# A nanobody against an alpha fucosidase A-like domain

The starting design is a 125-residue nanobody that lies with CDR2 and CDR3 against an alpha fucosidase A-like C-terminal domain-containing protein from Spirosoma telluris.

Target: MLLQSQGDAIELLPALPVDLPHGNIKGICARGGFVLNFNWKNDTLDRVEVTSKAGGVCRLQYHNKIIEINTVKGGTYYFDGMLKKV

Starting nanobody: QVQLVESGGGSVQAGGSLRLSCAASGSISSIKAVGWFRQAPGKEREGVAALLLSSRYPYYADSVKGRFTVSLDNAKNTVYLQMNSLKPEDTALYYCAARRTSEIDLDDPSEYDYWGQGTQVTVSA

Structure prediction before any mutation:
């Protein structure tokens, strides 16, 4: 499973398969009107782009790290693999 | 500056409960998240639970999910850790920590700006 948005946070790479050490996903939709593009290298998250179609609070989770972003409608937000803004 | 003071530690038998408090004072408007960390003798400090203060969004380490609950009393500027169904493995010095960003990171204590002095929790078999 490469993305999970069942709860109040969007979980990135919750179950990355061992035979997919590199990859990218574009245009994946998550709860709350968020559209994500992200990639990974060497089993590790590399870049994340979030587009907020409706605005509102977006929570991203990777491993035991969570960030919370107040988004504006139509805004696009970029993060590295440590979920720091870039 | 922000000061954090933990209280509520003690000794309890396995299966018991304790509630830890983390009282904040000083420039508390600057803190956006609080985490609970613990350190057992001979082990590294590990994240246990955390709370994003504005949204009251909680997060828990797998080892404590379903047993521990984090909450905020905004009027008292105090974050609580309710610990139920305690196990001997929960024995540790418990710290609260705070950060100025609305972020949680249970794997990296160095991301937290302010720390309490800790309160001991001892769980006997």
């Amino acid at each position: 499973m490469l993305l999970q948005s069942q709860g109040d946070a969007i979980e990135l790479l919750p179950a990355l398969p061992v035979d997919l050490p590199h990859g990218n996903i574009k245009g994946i939709c998550a709860r709350g009107g968020f559209v994500l593009n992200f990639n990974w290298k060497n089993d590790t998250l590399d870049r994340v782009e979030v587009t907020s179609k409706a605005g509102g609070v977006c929570r991203l989770q990777y491993h035991n790290k969570i960030i919370e972003i107040n988004t504006v409608k139509g805004g696009t937000y970029y993060f590295d693999g440590m979920l720091k803004k870039v | 500056q922000v000061q954090l003071v933990e209280s509520g530690g003690g000794s309890v038998q396995a299966g018991g409960s304790l509630r830890l408090s983390c009282a904040a004072s000083g420039s508390i408007s600057s803190i956006k998240a609080v985490g609970w960390f613990r350190q057992a003798p001979g082990k590294e400090r590990e994240g246990v639970a955390a709370l994003l203060l504005s949204s009251r969004y909680p997060y828990y380490a797998d080892s404590v999910k379903g047993r521990f609950t984090v909450s905020l009393d905004n009027a008292k500027n105090t974050v609580y850790l309710q610990m139920n169904s305690l196990k001997p493995e929960d024995t540790a010095l418990y710290y609260c920590a705070a950060r100025r960003t609305s972020e949680i990171d249970l794997d990296d204590p160095s991301e937290y700006d302010y720390w309490g002095q800790g309160t001991q929790v001892t769980v006997s078999a």

Numbering is sequential along each chain, not by an antibody scheme. Every structure and outcome here comes from computation rather than an assay.

In CDR3, the backbones of S102, I104 and L106 hydrogen-bond to those of target E68, I66 and N64, much like paired strands. The binder's E103 and E111 form salt bridges with target K84, and its D105 with target K65. CDR2 covers the neighbouring surface with L52, S55, Y57 and Y59. Each design is compared with the incumbent, the best so far.

## Design 1: K32R, Y59F, S102N

Binder K32, in CDR1, has no lasting target contact. Y59 rests on target Q61, N64 and I66, hydrogen-bonding to the first two, while S102 bonds to target E68.

The design is predicted to bind better and becomes the incumbent. R32 stays off the interface, N102 keeps the serine's bonds, and F59 keeps the packing without the hydrogen bonds. The hydroxyl may not repay the cost of shedding water, though the three mutations share the credit.

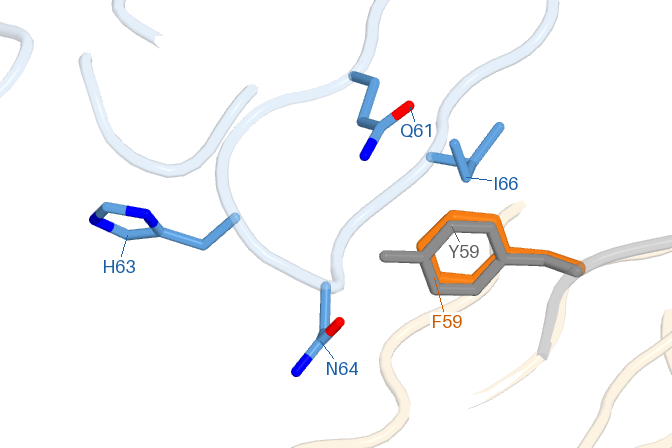
Y59F beside target Q61, H63, N64 and I66, with the old side chain gray, the new one orange and target residues blue. These views use one predicted model apiece and draw its polar contacts as dashes; the text counts only contacts that most of the models share.

## Design 2: Y57E, D107Q

Binder Y57 lies against target D8, R59 and I66. D107 touches and hydrogen-bonds to target N64.

Predicted affinity falls sharply, and the nanobody has no reliable placement. Plausibly, glutamate cannot replace the ring's broad surface and is repelled by target D8, but D107Q may also contribute.

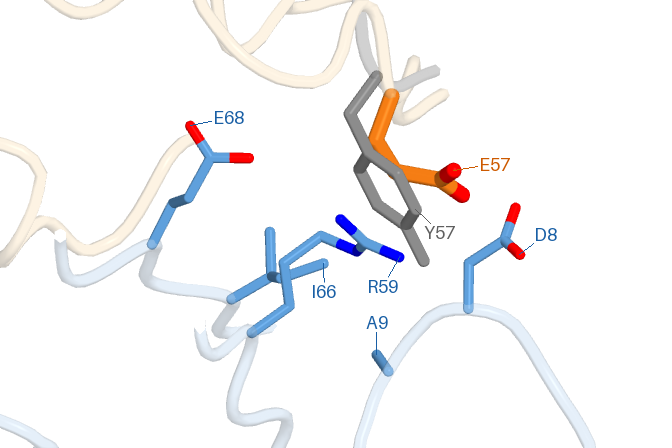
Y57E with target D8, A9, R59, I66 and E68.

## Design 3: F59Y, I104V

Binder F59 and I104 both press on target I66, and F59 also covers target Q61 and N64.

This pair is strongly disfavored by the calculation. Y59 regains its hydrogen bonds and adds one to the backbone of target H63, while V104 keeps the isoleucine's contacts. More hydrogen bonds need not help: burying the hydroxyl or thinning the cover over target I66 could cost more.

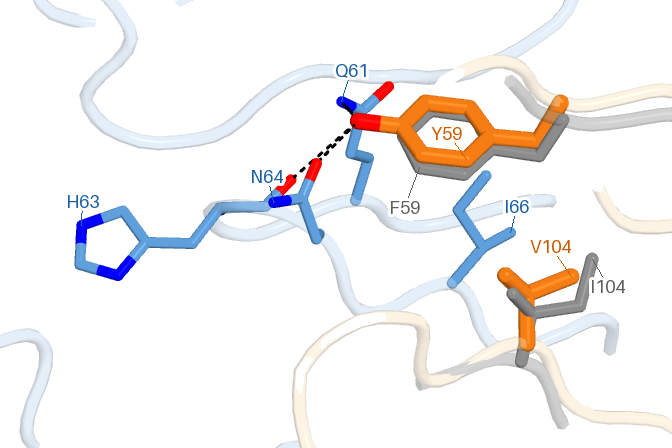
F59Y and I104V near target Q61, H63, N64 and I66.

## Design 4: E103G, I104L, E111N

Binder E103 leans on target I67 and, like E111, pairs with target K84. I104 sits on target I66.

The result is expected to be a much weaker binder. L104 retains its contacts, but G103 only grazes target I66 and I67, and N111 loses touch. Although binder R99 no longer crowds target K84, both salt bridges are gone, and flexible glycine probably loosens the strand pairing.

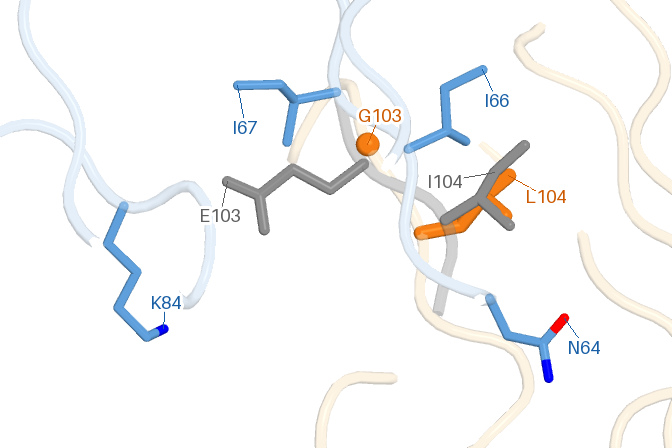
I104L and E103G with target N64, I66, I67 and K84.

## Design 5: I28V, R99L

Binder I28, in CDR1, is off the interface. R99, in CDR3, holds a positive charge close to target K84.

Predicted affinity rises, making this the incumbent. Neither new residue contacts the target steadily, so relief of charge repulsion is the likeliest explanation, although I28V is not tested separately. Binder F59 now also reaches target K65, and N102 trades a hydrogen bond to target E68 for packing.

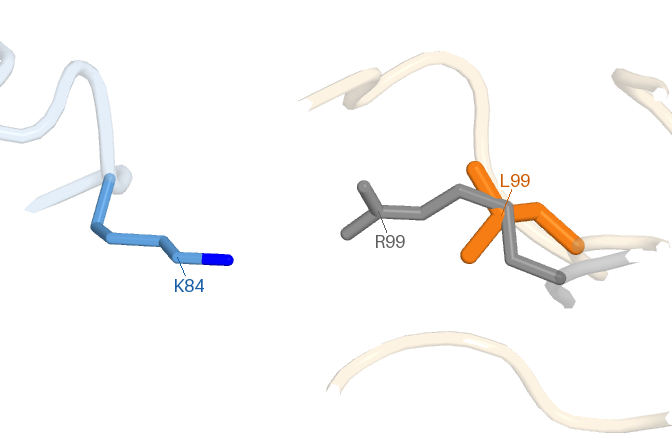
R99L and target K84.

## Design 6: F59L, N102V

Binder F59 spans target Q61, N64, K65 and I66. N102 rests on target E68, their backbones bonded.

The design is predicted to bind far worse. V102 keeps both interactions and binder L106 gains packing on target N64, but L59 misses target K65. Leucine may cover this patch less well than a flat ring, or valine may be a poor neighbour for the acidic target E68.

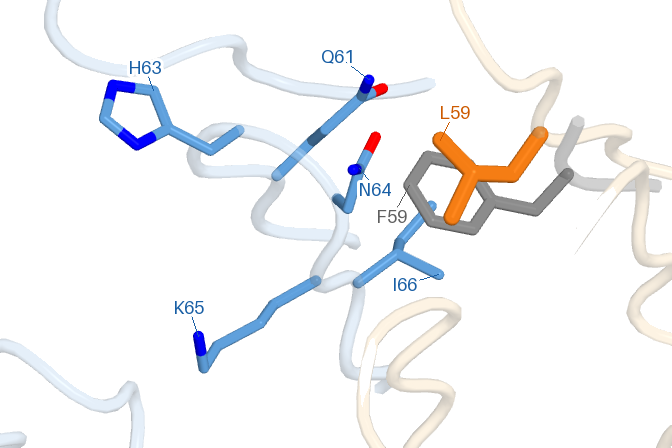
F59L against target Q61, H63, N64, K65 and I66.

## Design 7: L52I, L106F

Binder L52 touches target E68, and L106 holds target N64 through its backbone.

The calculation heavily disfavors the combination. I52 still touches target E68, and F106 keeps the backbone bond while adding packing on target N64. These contacts do not explain the drop.

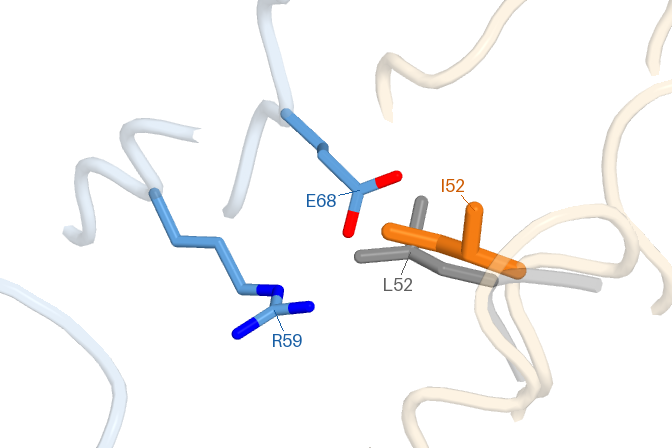
L52I beside target R59 and E68.

## Design 8: S55G, Y57V

Binder S55 hydrogen-bonds to target E68, while Y57 covers target D8, R59 and I66.

Predicted affinity falls steeply. G55 loses the bond and merely brushes target R59, and V57 no longer reaches target I66. Shrinking both side chains probably strips too much from CDR2, even though binder L106 gains contact with target N64.

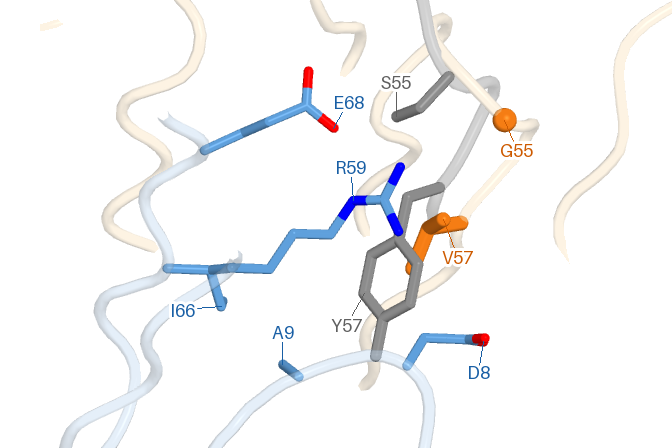
Y57V and S55G with target D8, A9, R59, I66 and E68.

## Design 9: Y57F, F59Y

A hydroxyl moves between the two CDR2 rings, which both rest on target I66.

A far weaker binder is expected. F57 keeps the tyrosine's partners, while Y59 bonds to target Q61 and N64 but leaves target K65. Binder E103 gains a salt bridge to that lysine, and I104 loses its packing on target I66. Poorer nonpolar fit may outweigh the polar gains.

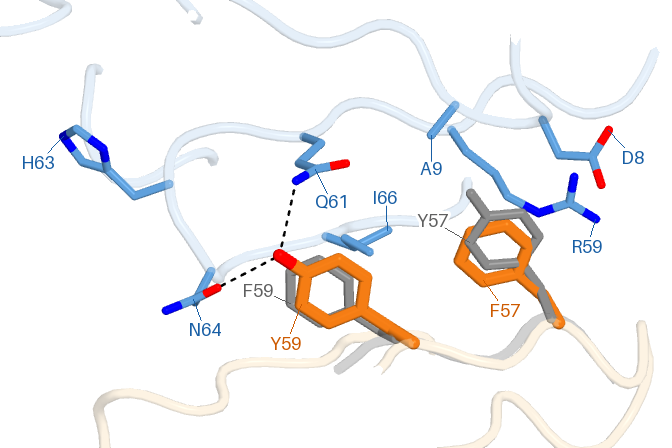
F59Y and Y57F among target D8, A9, R59, Q61, H63, N64 and I66.

## Design 10: F59Y, E103Y

Binder F59 covers target Q61 and N64 through I66. E103 touches target I67 and pairs with target K84.

This design is predicted to bind worse. Y103 gives up the salt bridge but spreads over target I67, M82, L83 and K84, bonding to the M82 backbone. Y59 bonds to target H63 and N64 and again leaves target K65. The loss is milder than in the earlier F59Y designs, so the added surface at 103 may partly compensate.

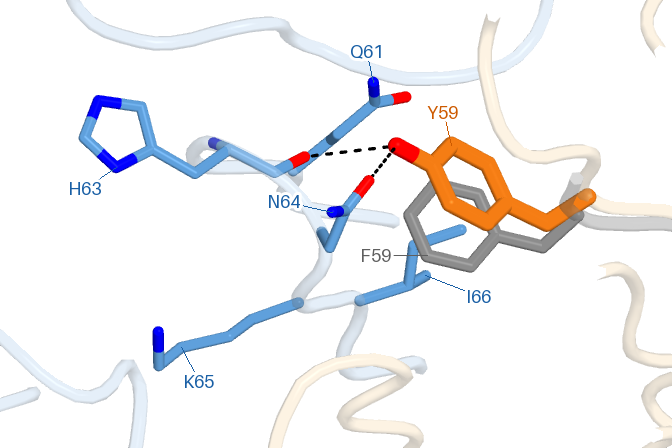
F59Y near target Q61, H63, N64, K65 and I66.

## Design 11: E103L, D108N

Binder E103 sits between target I67 and K84, while D108 makes no persistent target contact.

The calculation favors this design, which takes over as incumbent. L103 nestles against target I67, L83 and K84, and N108 stays clear. Nonpolar packing seems worth more here than an exposed salt bridge, especially as binder E111 still pairs with the lysine. An indirect effect of D108N remains possible.

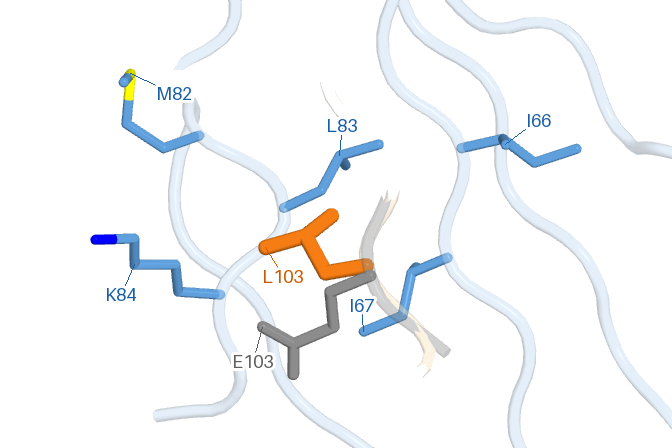
E103L with target I66, I67, M82, L83 and K84.

## Design 12: F59W, L103I, L106F

Binder F59 lies across target Q61 and N64 through I66, L103 meets target I67, L83 and K84, and L106 bonds to the target N64 backbone.

Predicted affinity drops greatly, and no dependable binding arrangement emerges. The two larger rings may crowd the loop around target N64, but no single mutation can be blamed.

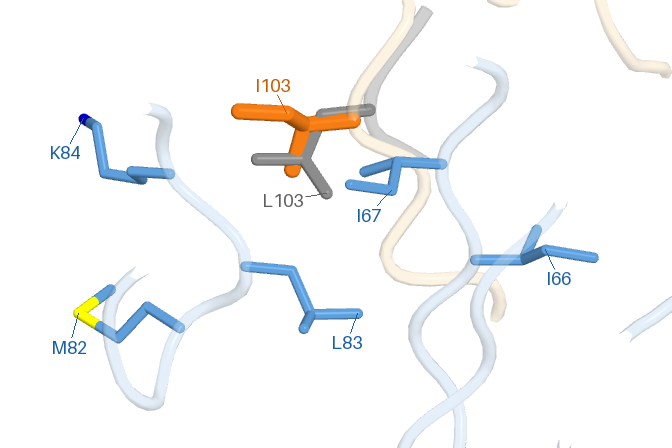
L103I with target I66, I67, M82, L83 and K84.

## Design 13: F59Y, I104L, D105S

Binder F59 and I104 share target I66, while F59 and D105 both touch target K65.

The design is expected to be a much weaker binder. Y59 bonds to target Q61, H63 and N64 but leaves target K65, which S105 hardly reaches. L104 keeps only its backbone bond, and binder L103 slips off target K84. Looser packing along the strand is the likely cost.

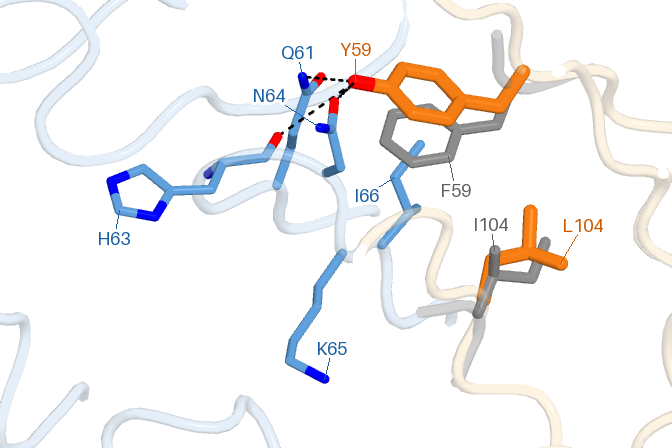
F59Y and I104L beside target Q61, H63, N64, K65 and I66.

## Design 14: F59Y, L103E

Both positions revert to their starting residues, replacing the phenylalanine over target Q61 and N64 through I66 and the leucine on target I67, L83 and K84.

The calculation strongly disfavors the reversal. Y59 bonds to target Q61 and N64, and E103 forms salt bridges with target K65 and K84. Packing on target K65 and L83 is lost, suggesting again that nonpolar fit matters more at these positions.

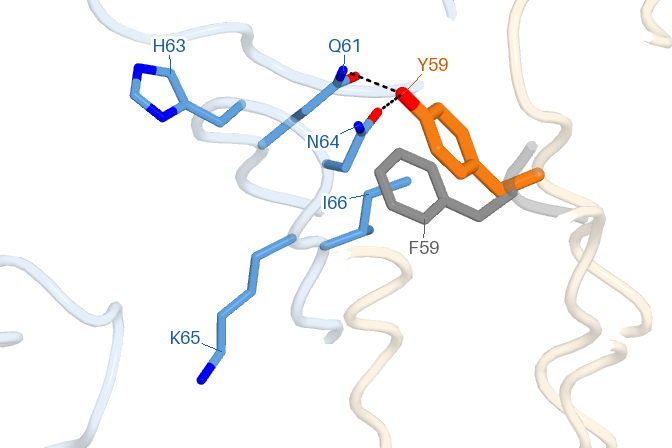
F59Y with target Q61, H63, N64, K65 and I66.

## Design 15: S55Y, L103I

Binder S55 hydrogen-bonds to target E68, and L103 reaches across target I67 to L83 and K84.

Predicted affinity falls. Y55 exchanges the serine's bond for one to target N70 and lies against target V57 and E68. I103 touches target K65 and I67 but not L83 or K84, perhaps because it branches closer to the backbone. Either change could account for the loss.

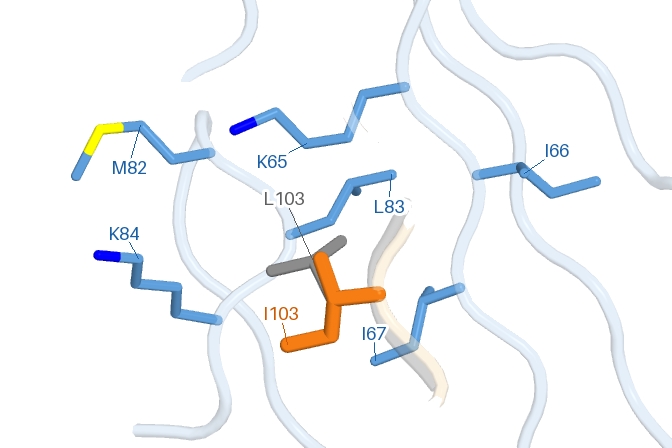
L103I near target K65, I66, I67, M82, L83 and K84.

## Design 16: N102F, D107P

These binder residues flank the paired stretch: N102 bonds to the backbone of target E68, and D107 to target N64.

The design is predicted to bind much worse, with its position on the target left uncertain. Phenylalanine has no side-chain hydrogen-bonding groups, and proline also restricts the backbone, so both ends may be disturbed.

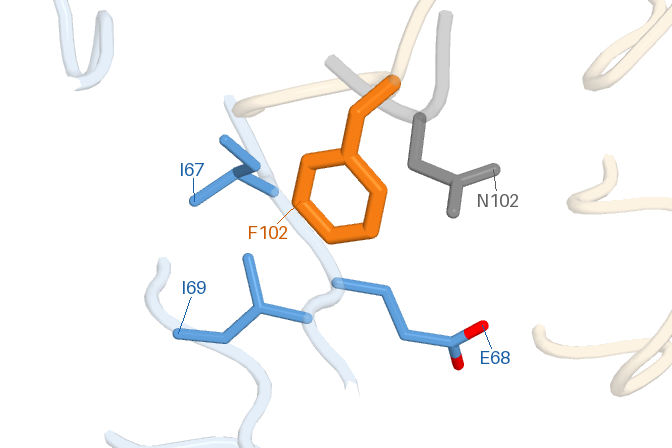
N102F laid onto the incumbent's pose, with target I67, E68 and I69.

## The final design

Design 11 is the best overall, carrying I28V, K32R, Y59F, R99L, S102N, E103L and D108N. It has a confidently modelled interface and is predicted to bind far better than the start.

Final nanobody: QVQLVESGGGSVQAGGSLRLSCAASGSVSSIRAVGWFRQAPGKEREGVAALLLSSRYPFYADSVKGRFTVSLDNAKNTVYLQMNSLKPEDTALYYCAALRTNLIDLDNPSEYDYWGQGTQVTVSA

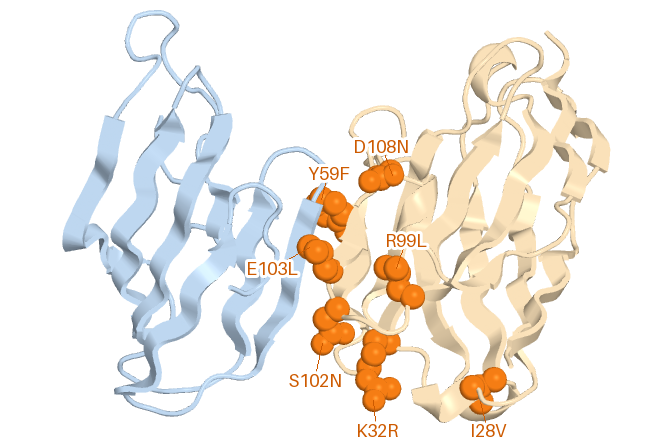
The final complex, with the target pale blue, the binder pale orange and side chains that differ from the start as orange spheres.

## What this target wants

The predictions favor a CDR3 whose positions 102, 104 and 106 pair with the backbone of target E68, I66 and N64. Around that core, they favor nonpolar cover: binder Y57 and F59 over target I66 and its neighbours, I104 on the same isoleucine, and L103 reaching target L83. Leucines remain at binder positions 52 and 106.

Polar side chains suit the edges, with binder S55 and N102 at target E68, D105 at target K65, D107 at target N64 and E111 at target K84.

The calculations argue against positive charge near target K84, small or acidic residues at binder 57, and anything tried in place of F59, including tyrosine with its extra hydrogen bonds. Even conservative swaps at 52, 103 and 104 appear in designs predicted to be weaker. Because the mutations always come in groups, each preference remains an inference.